# Minibinder mutations against an Enterococcus DUF5626 protein

The target is a DUF5626 family protein from Enterococcus.

Target sequence: MKKLFGIVLFLFCFTSNITGHASVLTETDYFLEQSEPIMSKYIDEDGDEVTTTIERLPSFSRIAKGTYKISKEKSGAWRVSFHVSINSSKQITGTSNMSVKALSGSITSTSLTSNKTSATCKFTRKVGTISSTANVTATIKNGKLVTN

Starting binder: NNESEAERLERVFERLLELLRAMKSIINQGGSRAEFEAPARQFREVIRENPEFAQAETVLQKFERKFEAALRAQ

Predicted structure:
């Protein structure tokens, strides 16, 4: 059983619908040494398609360090990306290259923070008079990079 | 035909999205109950035929509540 990027994530995230179980990627999660990008898709509780991509960026540096691009798009709403640097001990050492774009409405605030195990892009989006806050988080779990 | 299980699940996923987009449009435009009920009925049929997506019923129920609220706001 195996490489079921969009469909597997849809079934797991969609079927759980339980906040505590959300966002755990399957056994096809992104291993830090992996060179192929991963794409996953699910339908969120608003009925919107959400697409997540994790990609290791090219590097000539020592094998144990990598930079990873995290991208997430909620169809018709917003698009986010940022880079996460990870050292040989599988710890996050920094973030960079944050991009947050509204596909509708406007973005009113953004932040990108990290610690050794997670990086979070938080932003506020305004549509008409309604504001909402969203997070895109990349977490190191069991030697894998996992997004929510 | 030679459709794999993964291809079938992806096709069903895209069909469900199409129906949700139709329902969302109808809600936003103030459409009639008859207009909303057609895609809602199709959505239930799709998940009935594809039990892997049974949990999608929860999203449909949220859309049904949103539609009823929109109808009352007219």
């Amino acid at each position: 059983m195996k490489k079921l990027f969009g469909i597997v994530l849809f079934l797991f995230c969609f079927t759980s619908n339980i906040t505590g179980h959300a966002s755990v990627l399957t056994e096809t999660d992104y291993f830090l040494e992996q060179s192929e990008p991963i794409m996953s898709k699910y339908i969120d509780e608003d009925g919107d398609e959400v697409t997540t991509t994790i990609e290791r960026l090219p590097s000539f540096s020592r094998i144990a360090k990598g930079t990873y691009k995290i991208s997430k798009e909620k169809s018709g709403a917003w698009r986010v990306s940022f880079h996460v640097s990870i050292n040989s001990s599988k710890q996050i050492t920094g973030t960079s290259n944050m991009s947050v774009k509204a596909l509708s409405g406007s973005i009113t605030s953004t932040s990108l923070t990290s610690n050794k195990t997670s990086a979070t892009c938080k932003f506020t989006r305004k549509v008409g008079t309604i504001s909402s806050t969203a997070n895109v988080t990349a977490t190191i779990k069991n030697g894998k990079l996992v997004t929510n | 035909n030679n459709e794999s299980e993964a291809e079938r699940l992806e096709r069903v996923f895209e069909r469900l999205l199409e129906l949700l987009r139709a329902m969302k449009s109808i809600i936003n435009q103030g459409g009639s109950r008859a207009e909303f009920e057609a895609p809602a009925r199709q959505f239930r049929e799709v998940i009935r035929e594809n039990p892997e997506f049974a949990q999608a019923e929860t999203v449909l129920q949220k859309f049904e509540r949103k539609f009823e609220a929109a109808l009352r706001a007219q």

All structures here are computed models, so every effect on binding is a prediction rather than a measurement.

## Helix 1 and the target's strands

Predicted affinity after mutating the binder's phenylalanine 13 to methionine and leucine 20 to valine turns out about the same. Both sit in helix 1. Met13 keeps the ring's contacts with target Lys41, Tyr42 and Ile43, trading Phe10 for Phe12. The shorter Val20 loses target Ile43, but the binder shifts and its Val59 reaches that residue, which may compensate. The starting design stays.

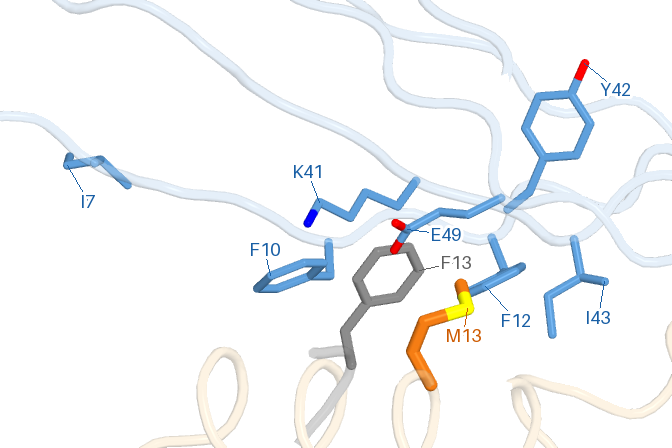
Phenylalanine 13 to methionine, with the old side chain gray, the new one orange and target residues, including Lys41, Tyr42 and Ile43, blue. Each close-up shows one of several predicted models, with close polar atoms joined by dashes; the text counts only contacts that most of the models share.

Once phenylalanine 13 to tyrosine and arginine 21 to lysine are introduced, the predicted interaction weakens. Tyrosine adds a hydroxyl to a largely nonpolar contact, and lysine shortens the side chain that forms a salt bridge with target Glu49. Either could matter, but the model finds no reliable pose to inspect.

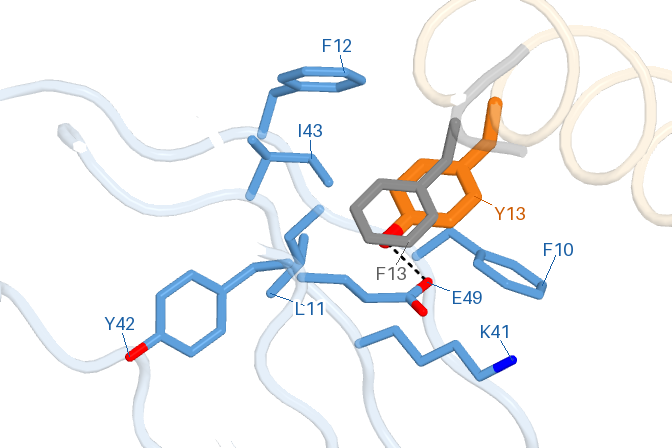
Phenylalanine 13 to tyrosine, near target Phe10, Tyr42 and Ile43.

The variant with leucine 17 to tyrosine and lysine 24 to leucine is predicted to lower affinity sharply. Its placement is uncertain, so the old helix 1 contacts are the only guide. Leu17 rests against target Ile43 and Glu49, where a ring may be too bulky, and leucine cannot replace Lys24's salt bridge to target Asp48.

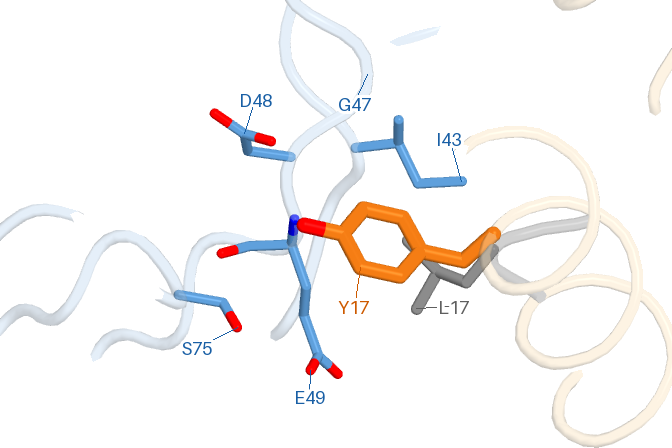
Leucine 17 to tyrosine, overlaid on the earlier pose beside target Ile43 and Glu49.

## Helix 3 and the target's acidic loop

The binder is changed by glutamate 35 to glutamine and lysine 66 to aspartate. What follows for predicted binding is no net effect. Position 35, in helix 2, has no lasting target contact, and Lys66, in helix 3, gives up only a glancing one with target Asp46. The binder shifts, bringing its Lys62 against target Glu45. Neither mutation is kept.

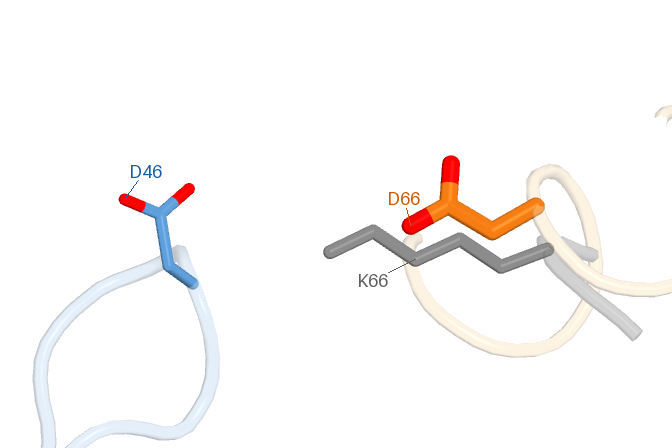
Lysine 66 to aspartate, shown with target Asp46.

With leucine 9 to isoleucine and phenylalanine 63 to tryptophan in place, modeled binding is far weaker than for the starting design. Leu9 makes no consistent target contact, whereas Phe63 in helix 3 lies against target Asp46 and Gly47. The larger ring may not fit there, though without a dependable pose or separate mutations this remains a guess.

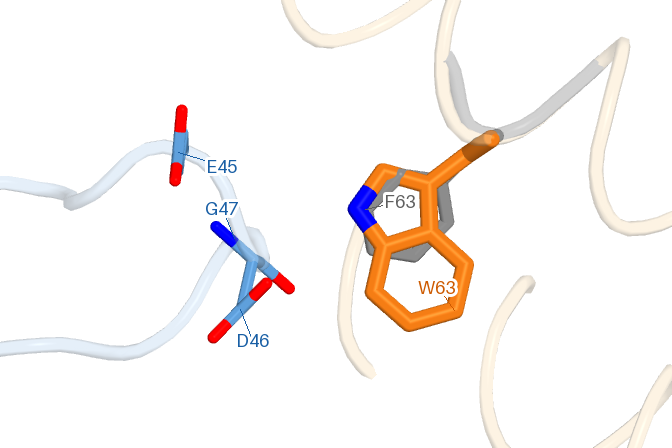
Phenylalanine 63 to tryptophan, overlaid on the earlier pose beside target Asp46 and Gly47.

Computed affinity following glutamine 55 to histidine and valine 59 to isoleucine turns out higher. In helix 3, Val59 only brushes target Asp44, Glu45 and Gly47, while Ile59, one carbon larger, packs against target Phe12 and Ile43. His55 loses glutamine's contact with target Phe14 and just grazes Phe12. Added hydrophobic packing is a plausible explanation, although the two mutations are not separated. Both carry forward in the best design so far.

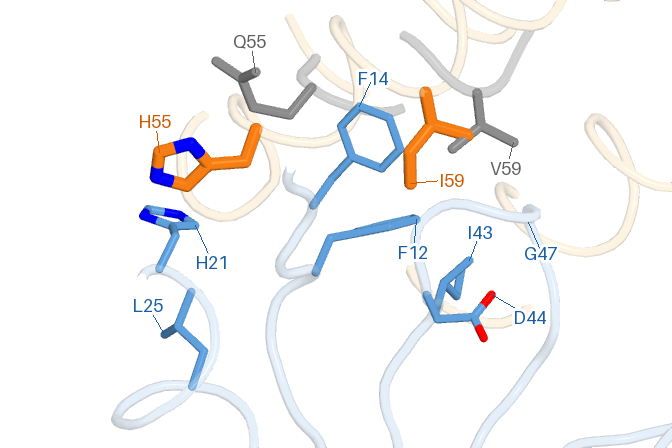
Valine 59 to isoleucine and glutamine 55 to histidine, with target Phe12, Phe14 and Ile43.

## The surface around target Ile43 and Glu49

Once leucine 17 to lysine and alanine 56 to valine are introduced, the modeled interaction weakens. The shifted binder gains two salt bridges, Lys17 to target Glu49 and Glu10 to target Lys41. However, position 17 loses target Ile43, and position 56 in helix 3 loses target Phe12. The new charge pairs apparently do not repay the lost nonpolar packing.

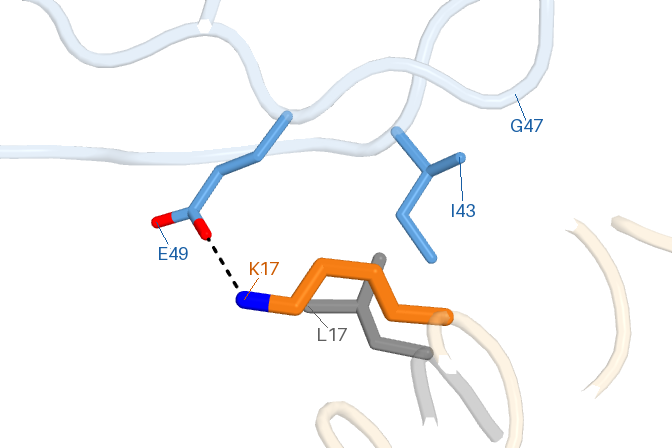
Leucine 17 to lysine, near target Ile43, Gly47 and Glu49.

The variant carrying leucine 20 to arginine and glutamate 52 to arginine is predicted to be strongly affinity-lowering. The model cannot place it with confidence. Glu52 sits in a binder loop without a stable target contact, but Leu20 covers target Ile43, a hydrophobic partner that probably suits a long, charged side chain poorly.

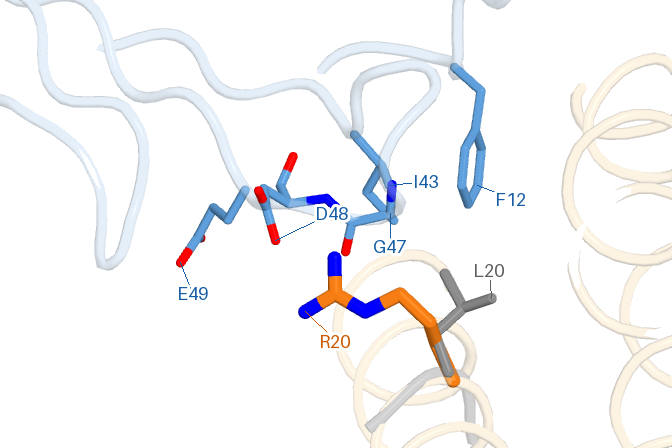
Leucine 20 to arginine, overlaid on the earlier pose beside target Ile43 and Gly47.

The binder is changed by phenylalanine 13 to asparagine and lysine 24 to tyrosine. What follows is a severe impairment of predicted binding, with no trustworthy pose. Small, polar asparagine is unlikely to replace a ring spanning target Leu9, Lys41, Tyr42, Ile43 and Glu49. Tyrosine also removes the Lys24 amino group, which pairs with target Asp48 and hydrogen bonds to the backbone of target Asp46.

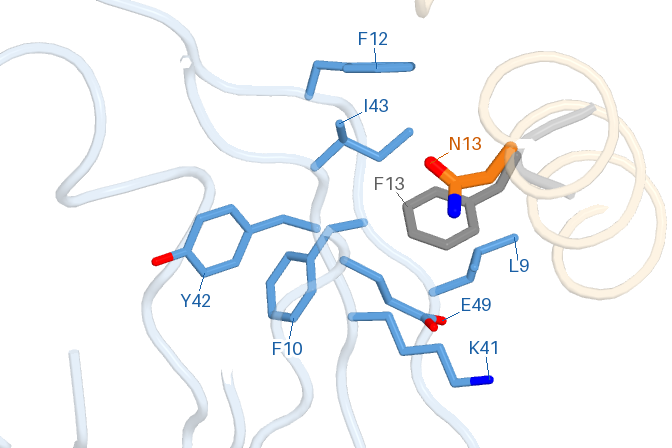
Phenylalanine 13 to asparagine, overlaid on the earlier pose beside target Lys41, Tyr42 and Ile43.

With phenylalanine 13 to valine and leucine 17 to arginine in place, binding is expected to be far weaker than for the best design so far. These positions lie one helical turn apart and both contact target Ile43. Shrinking one and charging the other likely breaks up their shared hydrophobic surface, though no clear pose emerges to confirm it.

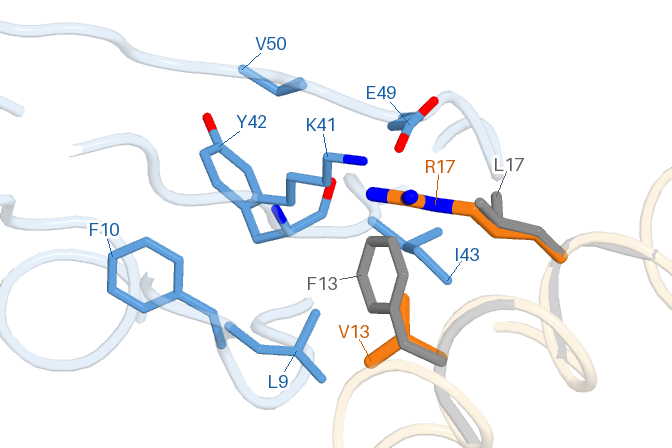
Phenylalanine 13 to valine and leucine 17 to arginine, overlaid on the earlier pose beside target Ile43 and Glu49.

Predicted affinity following phenylalanine 13 to tyrosine and alanine 56 to proline turns out much lower. Tyr13 gains a hydrogen bond to target Glu49 but loses the packing against Lys41 and Tyr42. Position 56 lets go of target Phe12, which binder His55 takes up. Proline lacks a backbone amide hydrogen and may also disturb helix 3, so tyrosine need not be solely responsible.

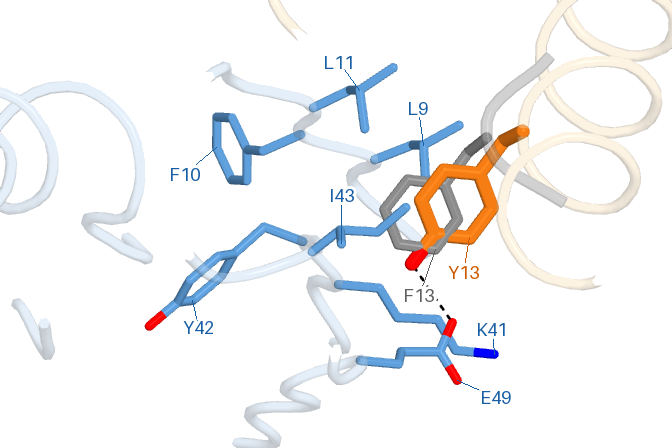
Phenylalanine 13 to tyrosine, near target Leu9, Ile43 and Glu49.

Once phenylalanine 13 to tryptophan and isoleucine 59 to histidine are introduced, the computed interaction weakens greatly. Trp13 keeps most of phenylalanine's partners and hydrogen bonds to target Glu49, while His59 still reaches target Ile43 and trades Phe12 for Phe14. The binder moves, and its Lys62 loses a salt bridge to target Asp46. That loss and the more polar histidine may contribute, but the contacts do not fully explain so large a drop.

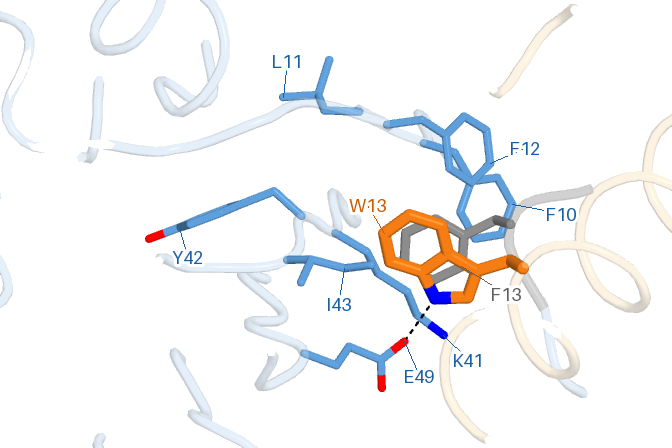
Phenylalanine 13 to tryptophan, near target Phe12, Tyr42, Ile43 and Glu49.

The variant combining glutamate 14 to leucine and leucine 17 to asparagine is modeled as much lower in affinity. Its pose is unresolved. Replacing Glu14 in helix 1 removes a like charge near target Glu49, but also a salt bridge to target Lys41. Asn17 would put a polar amide where leucine covers target Ile43, probably a poor exchange.

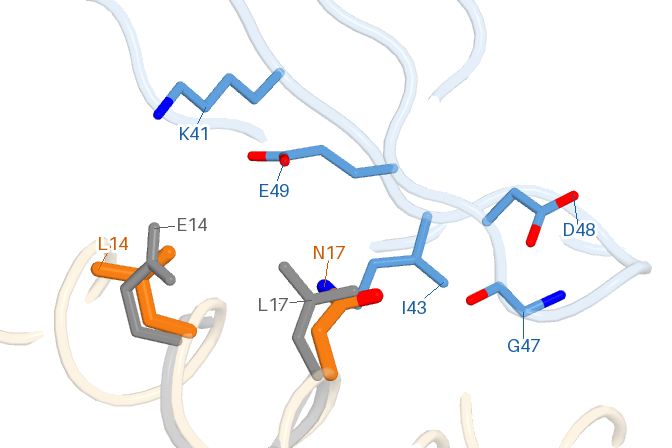
Leucine 17 to asparagine and glutamate 14 to leucine, overlaid on the earlier pose beside target Lys41, Ile43 and Glu49.

## Helix 3 and the early turns of helix 1

The binder is changed by alanine 6 to glutamate and alanine 56 to tyrosine. What follows for predicted binding is enhancement. Where Ala56 touched target Phe12, Tyr56, in an adjusted pose, packs against target Ile43 and hydrogen bonds to its backbone. Tyrosine suits such a strand site because it offers both a ring for the nonpolar side chain and a hydroxyl for the main chain. Glu6 in helix 1 only skims target Cys13. Both mutations join the best design so far.

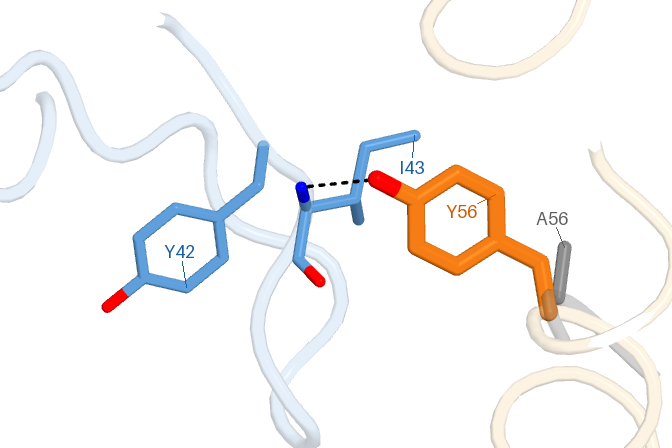
Alanine 56 to tyrosine beside target Tyr42 and Ile43, with the old binder overlaid on the new pose.

With glutamate 10 to leucine and lysine 66 to methionine in place, modeled binding is about the same as for the best design so far. The original residues only graze target Phe10 and Asp46, respectively, and neither replacement finds a steady partner. The binder shifts and its Lys62 hydrogen bonds to the backbone of target Glu45, with no evident benefit. The pair is not kept.

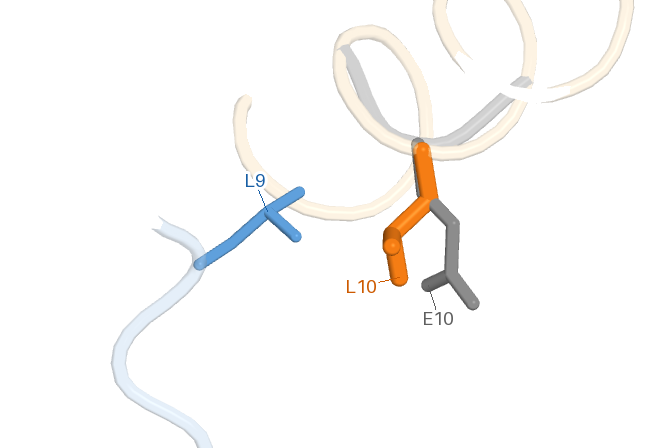
Glutamate 10 to leucine, shown with target Leu9 and the old binder overlaid on the new pose.

Expected affinity following tyrosine 56 to alanine and lysine 62 to glutamate turns out far lower, and the model settles on no convincing pose. Alanine removes the ring and hydroxyl facing target Ile43. Glu62 puts a negative charge where lysine paired with target Asp46, probably turning attraction into repulsion along this acidic loop. Either change could be costly.

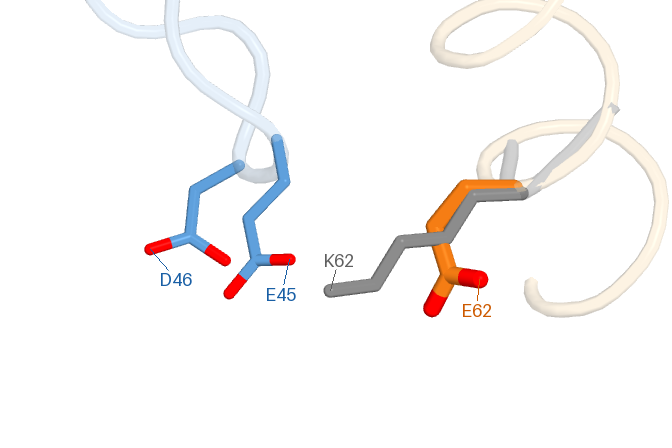
Lysine 62 to glutamate, overlaid on the earlier pose beside target Glu45 and Asp46.

## The nonpolar side chains of helices 1 and 3

Once leucine 16 to glycine and leucine 17 to methionine are introduced, the predicted interaction weakens. The pose moves, but Met17 retains target Ile43 and Glu49, and position 16 loses only a faint contact with Ile43. Those contacts explain little. Glycine may destabilize helix 1, or flexible methionine may pack less firmly than leucine.

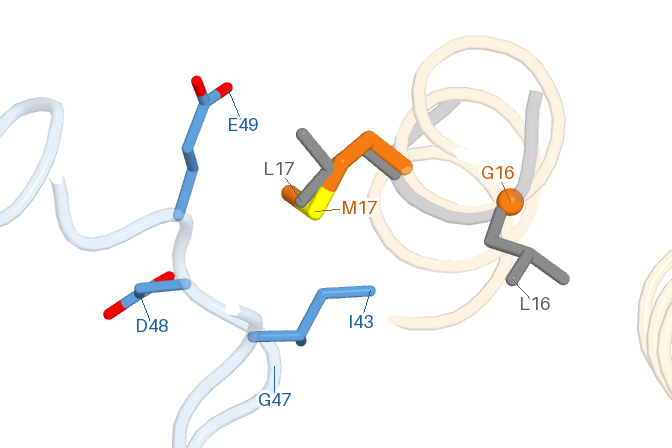
Leucine 17 to methionine and leucine 16 to glycine near target Ile43 and Glu49, with the old binder overlaid on the new pose.

The variant with phenylalanine 13 to valine and leucine 20 to phenylalanine is computed to be severely affinity-lowering. It has no reliable placement on the target. Valine probably cannot span the stretch from target Lys41 to Ile43 as Phe13 does, and a ring at position 20 may crowd leucine's place against Ile43.

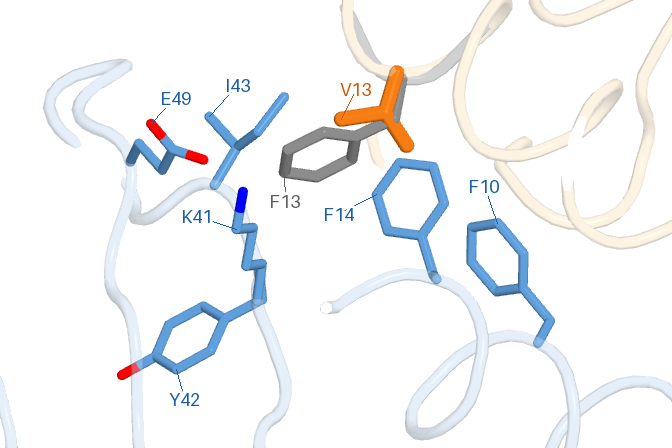
Phenylalanine 13 to valine, overlaid on the earlier pose beside target Lys41, Tyr42 and Ile43.

The binder is changed by glutamate 6 to alanine and isoleucine 59 to valine, both returns to starting residues. Predicted binding shows no net effect. Position 6 loses its slight touch on target Cys13, and in a shifted pose position 59 exchanges packing against target Ile43 and Asp44 for light contacts with Asp44, Glu45 and Gly47. Neither Glu6 nor Ile59 seems essential here, perhaps because binder Tyr56 also covers Ile43. The reversions are not carried forward.

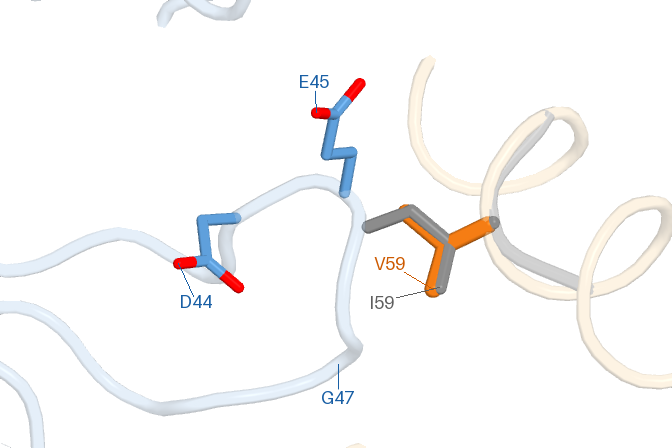
Isoleucine 59 to valine near target Asp44, Glu45 and Gly47, with the old binder overlaid on the new pose.

## The whole interface

The best design overall combines alanine 6 to glutamate, glutamine 55 to histidine, alanine 56 to tyrosine and valine 59 to isoleucine. It is predicted to bind far better than the starting design, and its interface is modeled with confidence.

Final binder: NNESEEERLERVFERLLELLRAMKSIINQGGSRAEFEAPARQFREVIRENPEFAHYETILQKFERKFEAALRAQ

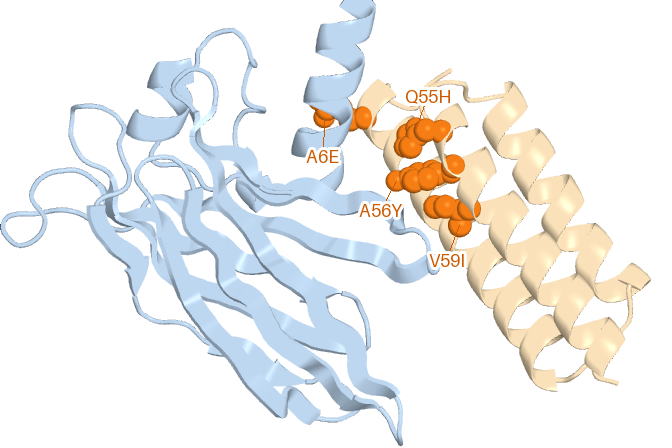
The final complex, with the target pale blue, the binder pale orange and side chains that differ from the start as orange spheres.

The predictions favor a binder that surrounds target Ile43 with nonpolar side chains. Helix 1 supplies Phe13, which also lies across target Lys41 and Tyr42, along with Leu17 and Leu20. Methionine at 13 and valine at 20 are tolerated together in the starting design. On helix 3, the favored arrangement has Tyr56 providing packing and a backbone hydrogen bond, isoleucine or (alongside Tyr56) valine at 59, and Phe63 against target Asp46 and Gly47.

Beside that patch, the models favor positive charges facing the target's acidic residues, with binder Lys24 at Asp48 and binder Lys62 at Asp46. Binder positions 6, 10, 35 and 66 appear more forgiving.

Because every variant carries two mutations, the warnings for single positions are inferences. The predictions argue against small side chains, tyrosine or tryptophan at 13, against replacing Leu17, against arginine or a bulky ring at 20, and against tryptophan at 63. They also disfavor losing Lys24 or Lys62 and putting glycine or proline into the helices. An added salt bridge or hydrogen bond does not appear to make up for lost packing along the target strand from Lys41 to Ile43.